Substitutions in an antibody Fv designed against bacterial tRNA-specific adenosine deaminase

Target sequence: MNHEYFMNEALIEAKKALAKNEVPIGAVIVREGEIIGRGHNLCETNNDATAHAEIMALRNAGQGLGTWRLNGALIYVTIEPCPMCAGALINSRIETVVYGADEPKFGSAGSQINLLQFPGFNHQVRIIAGIQKEECENLIKGFFKTLRERKKK

Starting Fv: VH: EVQLVESGGGLVQPGGSLRLSCAASGFDVEVYFIHWVRQAPGKGLEWVASILPSVGFTSYADSVKGRFTISADTSKNTAYLQMNSLRAEDTAVYYCARRELGFRSEGSIFGWDYWGQGTLVTVSS VL: DIQMTQSPSSLSASVGDRVTITCRASQSIDGDLLAWYQQKPGKAPKLLIYSADKLQSGVPSRFSGSRSGTDFTLTISSLQPEDFATYYCQQYDDIYSLTFGQGTKVELK

Predicted structure:
């Protein structure tokens, strides 16, 4: 599986979010080597606290397939999932999450807590961390740097 | 005080190259989107390429991918459009425009508020 | 790609007339990310409306924008002599494929 290729596709989604003044987080969902869903952060755009990249990608894939169960699928996301998104990945039966940057304050794939592999849940998600980590980190840092420099004016 | 000035247009033969400049003043090009837009004689507006230097973002219209390269030199506060393998259909007035990243206090996303006056590129035998 | 179909392509009107120009997107646009520009011959485009219905600073209040689904409208409530120009809509939702409508020329009747 070419994880770097699909993380680059997630980065394309993240840059679409950036252009809408969203935190630049993107995701793609892949099954059998094909992208079956895409999403990026739309929280500000939709006035919706749940409109994270992972949620938008899960909705897109489910609508396209006519089912909410995504068994055998991988999700590529530019930053470590939060608790809400970790729960959504479990509920949708995602097999593997591949993420780029760590989220030290809210990350739920190991940074603060590992919800994805909690043995008491009815499904566990495999975790691959650090794919395109530096590029994913730089995009988020560049976005917030840009906003800070504008506000000095 | 905000100003964009295009330069570098001229007459060039098919297959030739030209480099356009978009010199900015009154704002820092590093933290704004800069867009190139062209207009063929008597025709409408066509987007060409975009850059946001602070994050290394670039994008291109399909009609120019592989032939044109957008770049910026933030120390000179200038964006560039390198045009290679020019064709007759590239004949147009080329404008640069800016878009602010961020939003007004009411949450609206800015439009392209400042444009240069344009520079003419003519590609003919 | 999001294609913008603008209509009419031209119109003739008198000073004082109400003018309406329509722009239709081929698919949904997030966040009302559509702008309207005015262009006079030999000059660069001038931003009139952004975010579908927000009036740019310095633009007269006779200009307004609205959205209904994938249909966007520019209205000039009472046409003035300086409003004879070409008008373009532009979506800026997809930063990888920014597209303009074909333009509407507003001419003196």
């Amino acid at each position: 599986m070419n994880h770097e290729y699909f993380m680059n596709e997630a980065l394309i989604e993240a840059k679409k979010a950036l252009a809408k003044n969203e935190v630049p987080i993107g995701a793609v969902i892949v099954r059998e080597g094909e992208i079956i869903g895409r999403g990026h952060n739309l929280c500000e755009t939709n006035n919706d606290a749940t409109a994270h990249a992972e949620i938008m990608a899960l909705r897109n894939a489910g609508q396209g397939l006519g089912t909410w169960r995504l068994n055998g699928a991988l999700i590529y996301v530019t930053i470590e999932p939060c608790p809400m998104c970790a729960g959504a990945l479990i509920n949708s039966r995602i097999e593997t999450v591949v993420y780029g940057a760590d989220e030290p304050k809210f990350g739920s794939a190991g940074s603060q807590i590992n919800l994805l592999q909690f043995p008491g849940f009815n499904h566990q998600v495999r975790i691959i961390a650090g794919i395109q980590k530096e590029e994913c980190e730089n995009l988020i840092k560049g976005f917030f740097k840009t906003l800070r420099e504008r506000k000095k004016k | 005080e905000v100003q964009l000035v295009e330069s570098g247009g001229g007459l060039v033969q098919p297959g030739g190259s030209l480099r356009l400049s978009c010199a900015a003043s009154g704002f820092d090009v590093e933290v704004y989107f800069i867009h190139w837009v062209r207009q063929a004689p008597g025709k409408g507006l066509e987007w060409v390429a975009s850059i946001l230097p602070s994050v290394g973002f670039t994008s291109y219209a399909d009609s120019v991918k592989g032939r044109f390269t957008i770049s910026a030199d933030t120390s000179k506060n200038t964006a560039y459009l390198q045009m290679n393998s020019l064709r007759a259909e590239d004949t147009a007035v080329y404008y640069c425009a800016r878009r602010e990243l961020g939003f007004r206090s009411e949450g609206s996303i800015f439009g392209w508020d400042y444009w240069g006056q344009g520079t003419l590129v003519t590609v003919s035998s | 790609d999001i294609q913008m179909t603008q209509s009419p392509s031209s119109l003739s009107a008198s000073v004082g007339d109400r003018v309406t120009i329509t722009c239709r997107a081929s698919q949904s646009i997030d966040g009302d990310l559509l702008a309207w520009y005015q262009q006079k011959p030999g000059k660069a485009p001038k931003l009139l409306i952004y975010s579908a219905d927000k009036l740019q600073s310095g633009v007269p209040s006779r200009f307004s924008g609205s959205r209904s689904g994938t249909d966007f409208t520019l209205t000039i409530s009472s046409l003035q002599p300086e409003d004879f120009a070409t008008y373009y809509c532009q979506q800026y939702d997809d930063i990888y494929s920014l597209t303009f409508g074909q333009g509407t020329k507003v001419e003196l009747k």

The site on the deaminase is mostly helical. One stretch runs from Ile12 to Lys20, with Asn21 in the loop just after it, and another runs from Leu139 to Arg150. Glu44 and Thr45 lie nearby. The starting heavy chain (HC) touches both stretches, while the light chain (LC) works mainly on the lysine-rich first one.

Binder residues always carry HC or LC, and unprefixed residues are the target's. Numbering is sequential along each chain, not a standard antibody scheme. All structures and binding outcomes here are computed, not measured. Each design is built on the current lead and compared with it.

1. HC S54Y + HC F103L is predicted to impair binding severely. In the starting Fv, HC Ser54 hydrogen-bonds to Thr146, and HC Phe103 only grazes Asn21 and Arg150. A rigid aromatic ring may fit poorly where the serine sits, but the model cannot place this variant reliably, so neither substitution can be singled out. The starting Fv remains the current lead.

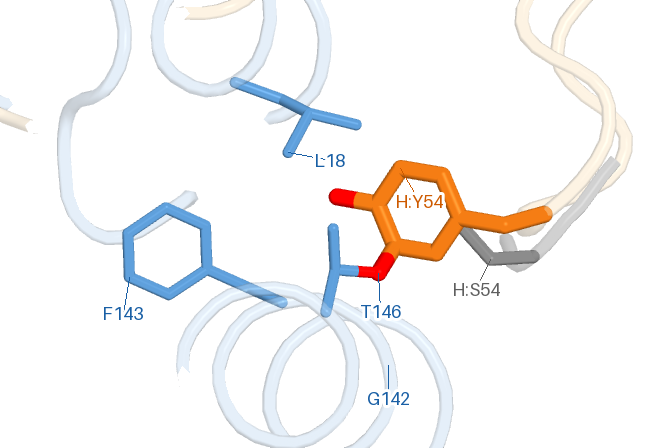
HC S54Y near Leu18, Gly142, Phe143 and Thr146, with the old side chain gray, the new one orange and target residues blue. Here and below, any dashes link polar atoms that lie close in one sampled model; some don't hold up in repeat predictions, and the text doesn't count them.

2. LC G31E + LC Y96H is much less likely to bind, by the model. LC Gly31 just brushes Thr45, whereas LC Tyr96 lies against Ile12, Lys15 and Lys16. Tyrosine suits such a surface because its ring can cover the hydrocarbon stems of lysines, and the smaller, more polar histidine may do this less well. No dependable pose emerges to test that idea, and both substitutions are dropped.

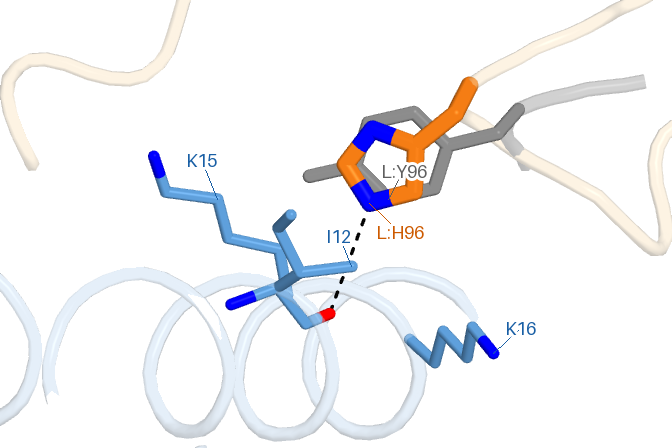
LC Y96H with Ile12, Lys15 and Lys16.

3. HC V31L + HC L101I is predicted to bind more tightly. The longer HC Leu31 keeps Thr146 and Glu149 and also reaches Arg150. HC Ile101 trades Thr146 for Leu18 and Phe143 while retaining the backbone hydrogen bond to Arg150, and HC Phe33 picks up Leu18. Fuller coverage of the hydrophobic surface shared by the two helices is a plausible explanation. The pair is carried forward as the current lead.

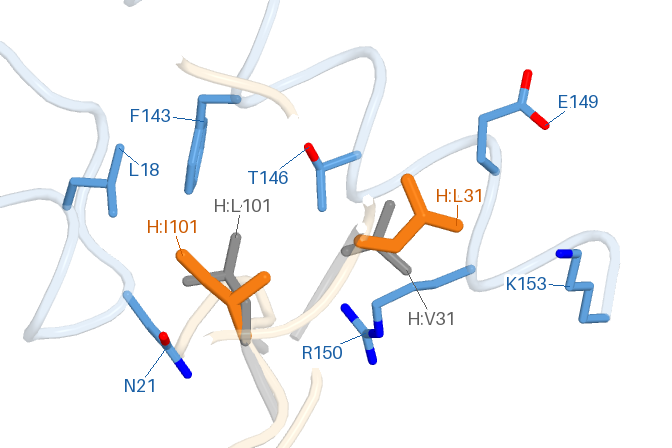
HC L101I and HC V31L, shown with Leu18, Phe143, Thr146, Glu149 and Arg150.

4. HC P53R + HC I101L leaves predicted binding about the same. HC position 53 has no lasting contact as either proline or arginine. HC Leu101 gives up Leu18, keeps Phe143 and the backbone bond to Arg150, and adds Thr146 and Leu147, while HC Ser54 settles against Thr146. This looks like an even trade between two ways of covering the same patch, and the current lead stands.

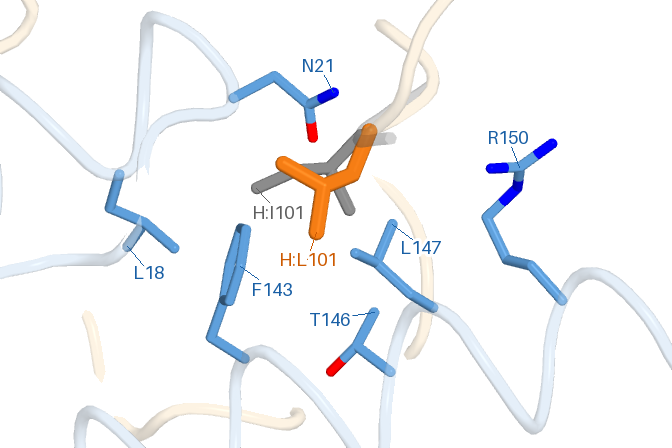
HC I101L among Leu18, Phe143, Thr146, Leu147 and Arg150.

5. With HC L31V + LC Y92I, the predicted effect is neutral. HC Val31 loses Glu149 but still meets Thr146 and Arg150, and LC position 92 stays out of steady contact. Elsewhere, Leu18 passes from HC Phe33 and HC Val55 to HC Phe57, HC Ile109 leaves Lys20, and HC Phe103 gains Glu44. The gains and losses apparently cancel, so neither substitution is kept.

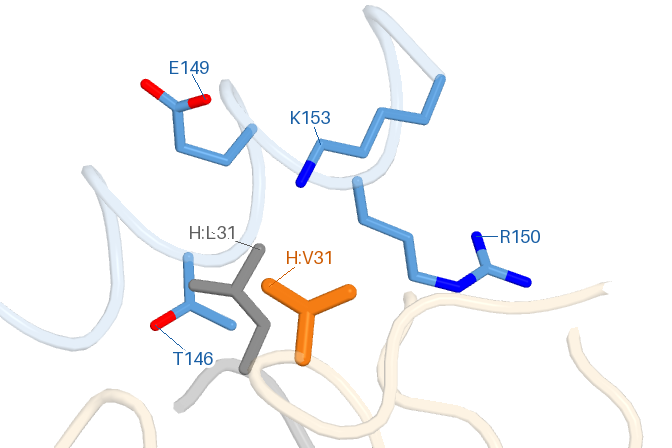
HC L31V beside Thr146, Glu149 and Arg150.

6. HC I101L + HC E106D + HC I109P is predicted to diminish binding. HC Leu101 covers Leu18, Phe143 and Thr146, but its backbone bond to Arg150 is gone. The shorter HC Asp106 lacks the glutamate's salt bridge to Lys151, and HC Pro109 loses the isoleucine's contacts with Lys20 and Asn21. Since HC Leu101 is tolerated in design 4, the other substitutions are likelier culprits, perhaps through proline reshaping CDR-H3. The current lead is unchanged.

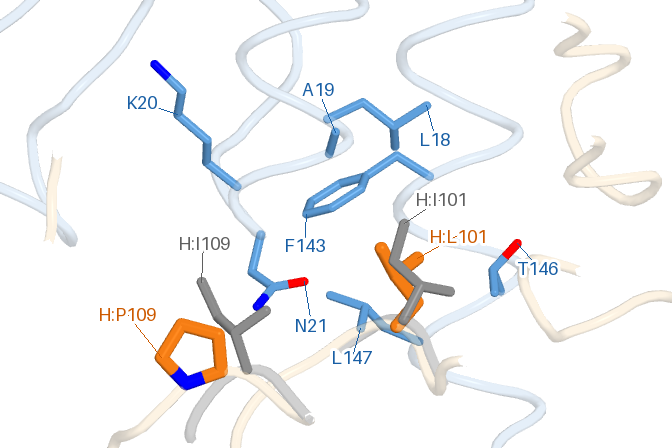
HC I101L and HC I109P with Leu18, Lys20, Asn21, Phe143 and Thr146.

7. For HC F103H + LC Y96E, the predicted effect is negative. HC His103 adds Glu44 and Phe143 to the phenylalanine's contact with Leu147. LC Glu96, however, only skims Ile12 and loses Lys15 and Lys16, while HC Phe33 and HC Val55 slip off Ala19 and Leu18. An acid might seem a natural partner for lysines, yet it forms no salt bridge here, which suggests that the tyrosine's flat surface matters more. The pair is not kept.

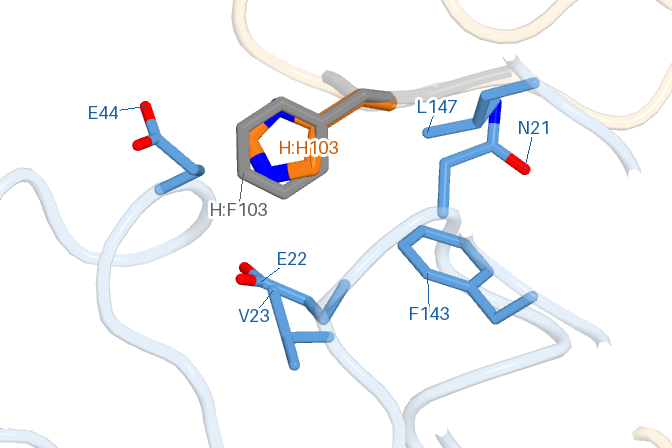
HC F103H with Glu44, Phe143 and Leu147.

8. HC R104K + HC S105I is predicted to bind more weakly. HC Arg104 rests on Asn21, Glu44 and Thr45 and hydrogen-bonds to the last of these, whereas the lysine holds no steady contact despite having the same charge. HC Ile105 also loses the serine's faint touch on Glu44. HC Tyr32 gains Arg150 and HC Phe103 gains Glu44, seemingly without compensating. The cause could be the lost contacts or a loop disturbed by the β-branched isoleucine, and the current lead stays.

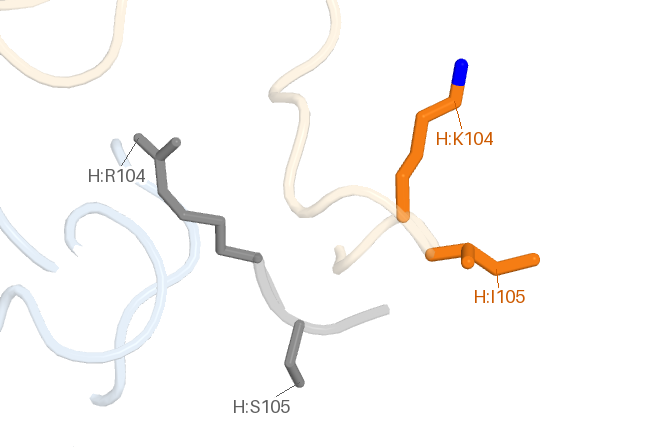
HC R104K and HC S105I, with the old binder laid onto the new pose and no target residue close enough to draw.

9. HC E30I + HC L31A + HC L52V is predicted to impair binding sharply. In the current lead, HC Glu30 is at the edge of Lys145, HC Leu31 spans Thr146, Glu149 and Arg150, and HC Leu52 touches Leu18. Shrinking both leucines probably removes packing against both helices, although the model finds no trustworthy arrangement to confirm it. All three are discarded.

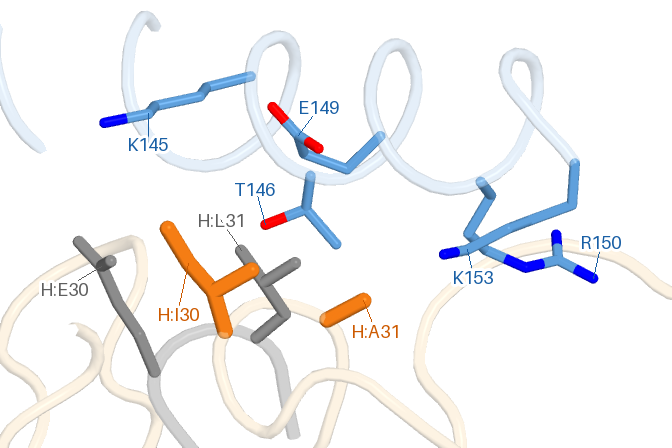
HC L31A and HC E30I near Lys145, Thr146, Glu149 and Arg150.

10. For HC L31D + HC R99K + LC Y96M, the predicted effect is strongly negative. The aspartate puts an acid where HC Leu31 lies against Glu149. Lysine may not reproduce the hydrogen bonds from HC Arg99 to Asn21 and the Ala19 backbone, and methionine lacks the ring of LC Tyr96. Any of these could matter, but the pose is too uncertain to say, and the current lead holds.

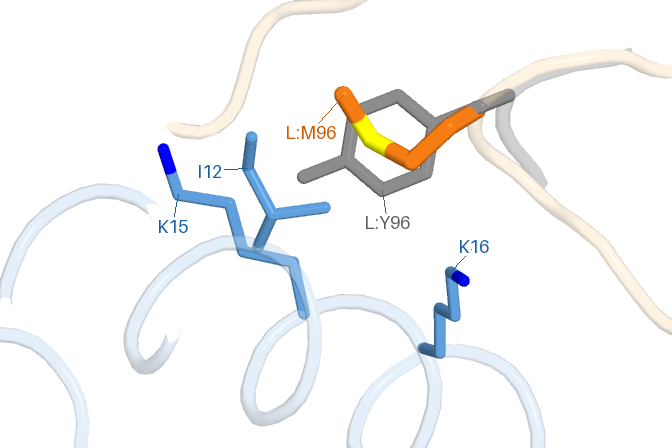
LC Y96M beside Ile12, Lys15 and Lys16.

11. HC L31V + HC F57L is predicted to improve binding. HC Val31 now touches only Thr146, HC Leu57 rests on Lys15 as the phenylalanine does, and HC Ser54 adds packing against Thr146. These contacts do not readily explain the gain. The neutral result with HC L31V in design 5 hints at a role for HC F57L, though it is not tested alone. This becomes the current lead.

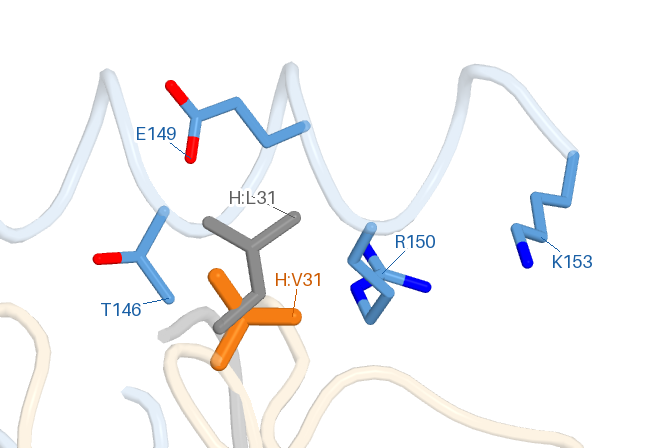
HC L31V with Thr146, Glu149 and Arg150.

12. HC S54R + LC L33F makes little difference to predicted binding. HC Arg54 keeps the hydrogen bond to Thr146, packs against Gly142 and Lys145, and forms a salt bridge with Glu149, but it also brings positive charge close to Lys145. LC Phe33 covers Lys20 just as the leucine does. Meanwhile, HC Arg99 loses its bond to Asn21 and HC Ile101 loses Phe143. The repulsion and these losses may offset the salt bridge, and the pair is not adopted.

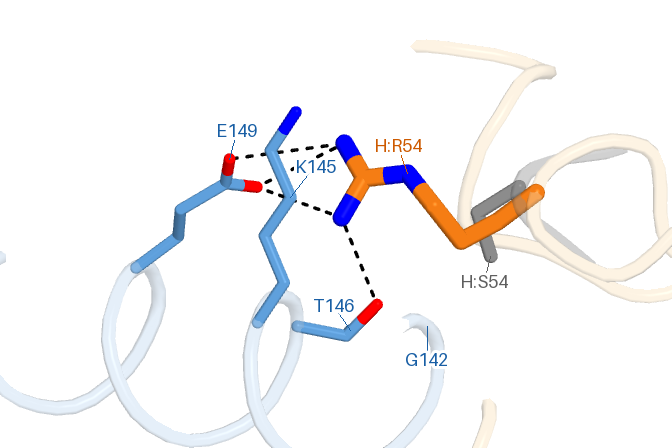
HC S54R among Gly142, Lys145, Thr146 and Glu149.

13. HC L57V + LC G31V + LC D94S is far less likely to bind, by the model. HC Val57 keeps Lys15 and adds Leu18, and LC Val31 only grazes Thr45, like the glycine. LC Ser94 loses the aspartate's contact with Lys16 and removes an acid from beside a basic helix. Other contacts shift: HC Phe33 leaves Ala19 and HC Val55 leaves Leu18, while HC Glu30 gains a salt bridge to Lys145. Poorer seating on the first helix may contribute, but the contacts do not account for so large a drop. None is kept.

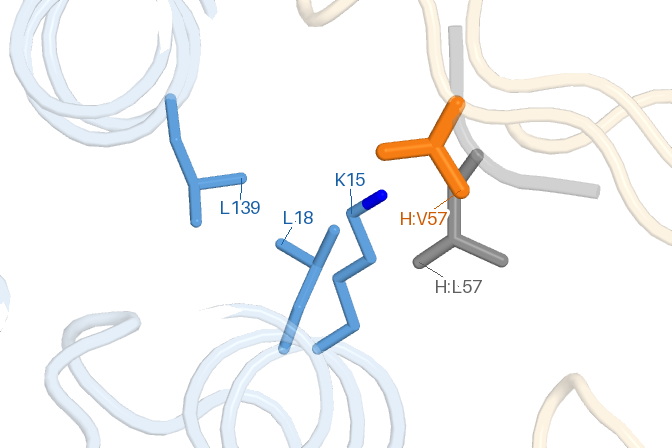
HC L57V with Lys15, Leu18 and Leu139.

14. HC I101L + HC F103W + HC R104S is predicted to boost binding. HC Leu101 now spans Leu18, Phe143, Thr146 and Leu147, with its backbone bond to Arg150 intact. HC Trp103 leaves the phenylalanine's place on Val23, Phe143 and Leu147 for Asn21 and Glu44, which HC Arg104 previously covers. HC Ser104 has no steady contact, and HC Arg99 loses its bond to Asn21. The loop seems to share out the surface anew, with leucine filling the hydrophobic patch and tryptophan standing in for the arginine. All three are carried forward.

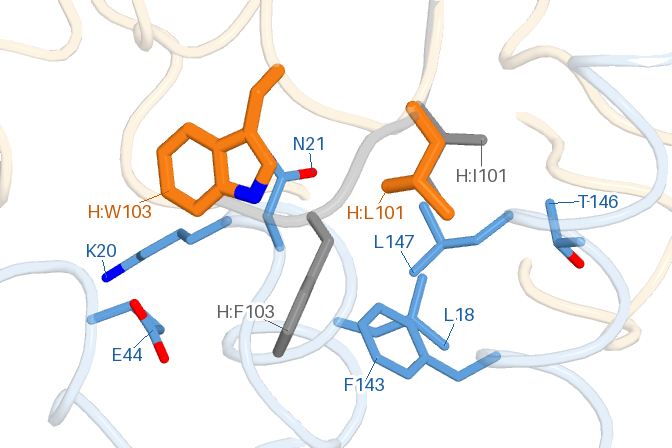
HC I101L and HC F103W with Leu18, Asn21, Glu44, Phe143, Thr146 and Leu147.

Design 14 is the best overall, with a confidently modelled interface and far better predicted binding than the starting Fv. Because HC positions 31 and 101 return to their original residues, the net change is HC F57L + HC F103W + HC R104S.

Final Fv: VH: EVQLVESGGGLVQPGGSLRLSCAASGFDVEVYFIHWVRQAPGKGLEWVASILPSVGLTSYADSVKGRFTISADTSKNTAYLQMNSLRAEDTAVYYCARRELGWSSEGSIFGWDYWGQGTLVTVSS VL: DIQMTQSPSSLSASVGDRVTITCRASQSIDGDLLAWYQQKPGKAPKLLIYSADKLQSGVPSRFSGSRSGTDFTLTISSLQPEDFATYYCQQYDDIYSLTFGQGTKVELK

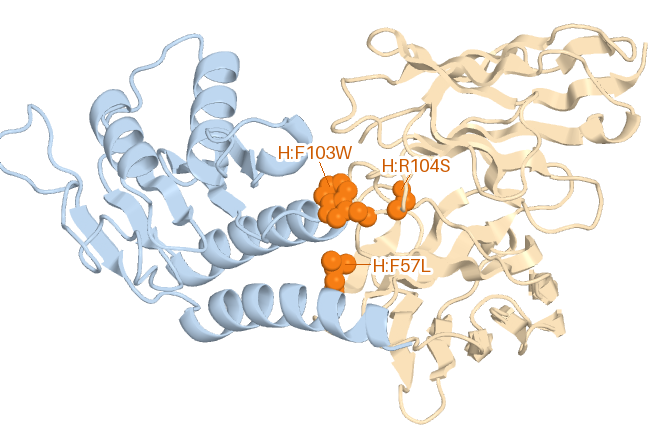
The final complex, with the target pale blue, the binder pale orange and side chains that differ from the start as orange spheres.

So what does this target want? The predictions favor an aliphatic side chain at HC 101 over Leu18, Phe143, Thr146 and Leu147, with its backbone bonded to Arg150 and HC Glu100 supplying a salt bridge there. They favor valine or leucine at HC 31 and a hydrogen-bonding partner for Thr146 at HC 54, where serine suffices. Asn21 and Glu44 suit a large, flat group from CDR-H3, either HC Trp103 or HC Arg104.

Along the lysine-rich helix, the favored arrangement has HC Leu57 on Lys15, LC Tyr96 across Ile12, Lys15 and Lys16, and HC Phe33 and HC Arg99 at Ala19. LC Asp30 and LC Asp93 pair with Lys20, and LC Asp94 sits against Lys16.

The predictions argue against replacing LC Tyr96, putting alanine or aspartate at HC 31, tyrosine at HC 54 or proline at HC 109, and counting on added charge alone to help. Every substitution here comes with at least one other, so these cautions are inferences from combinations.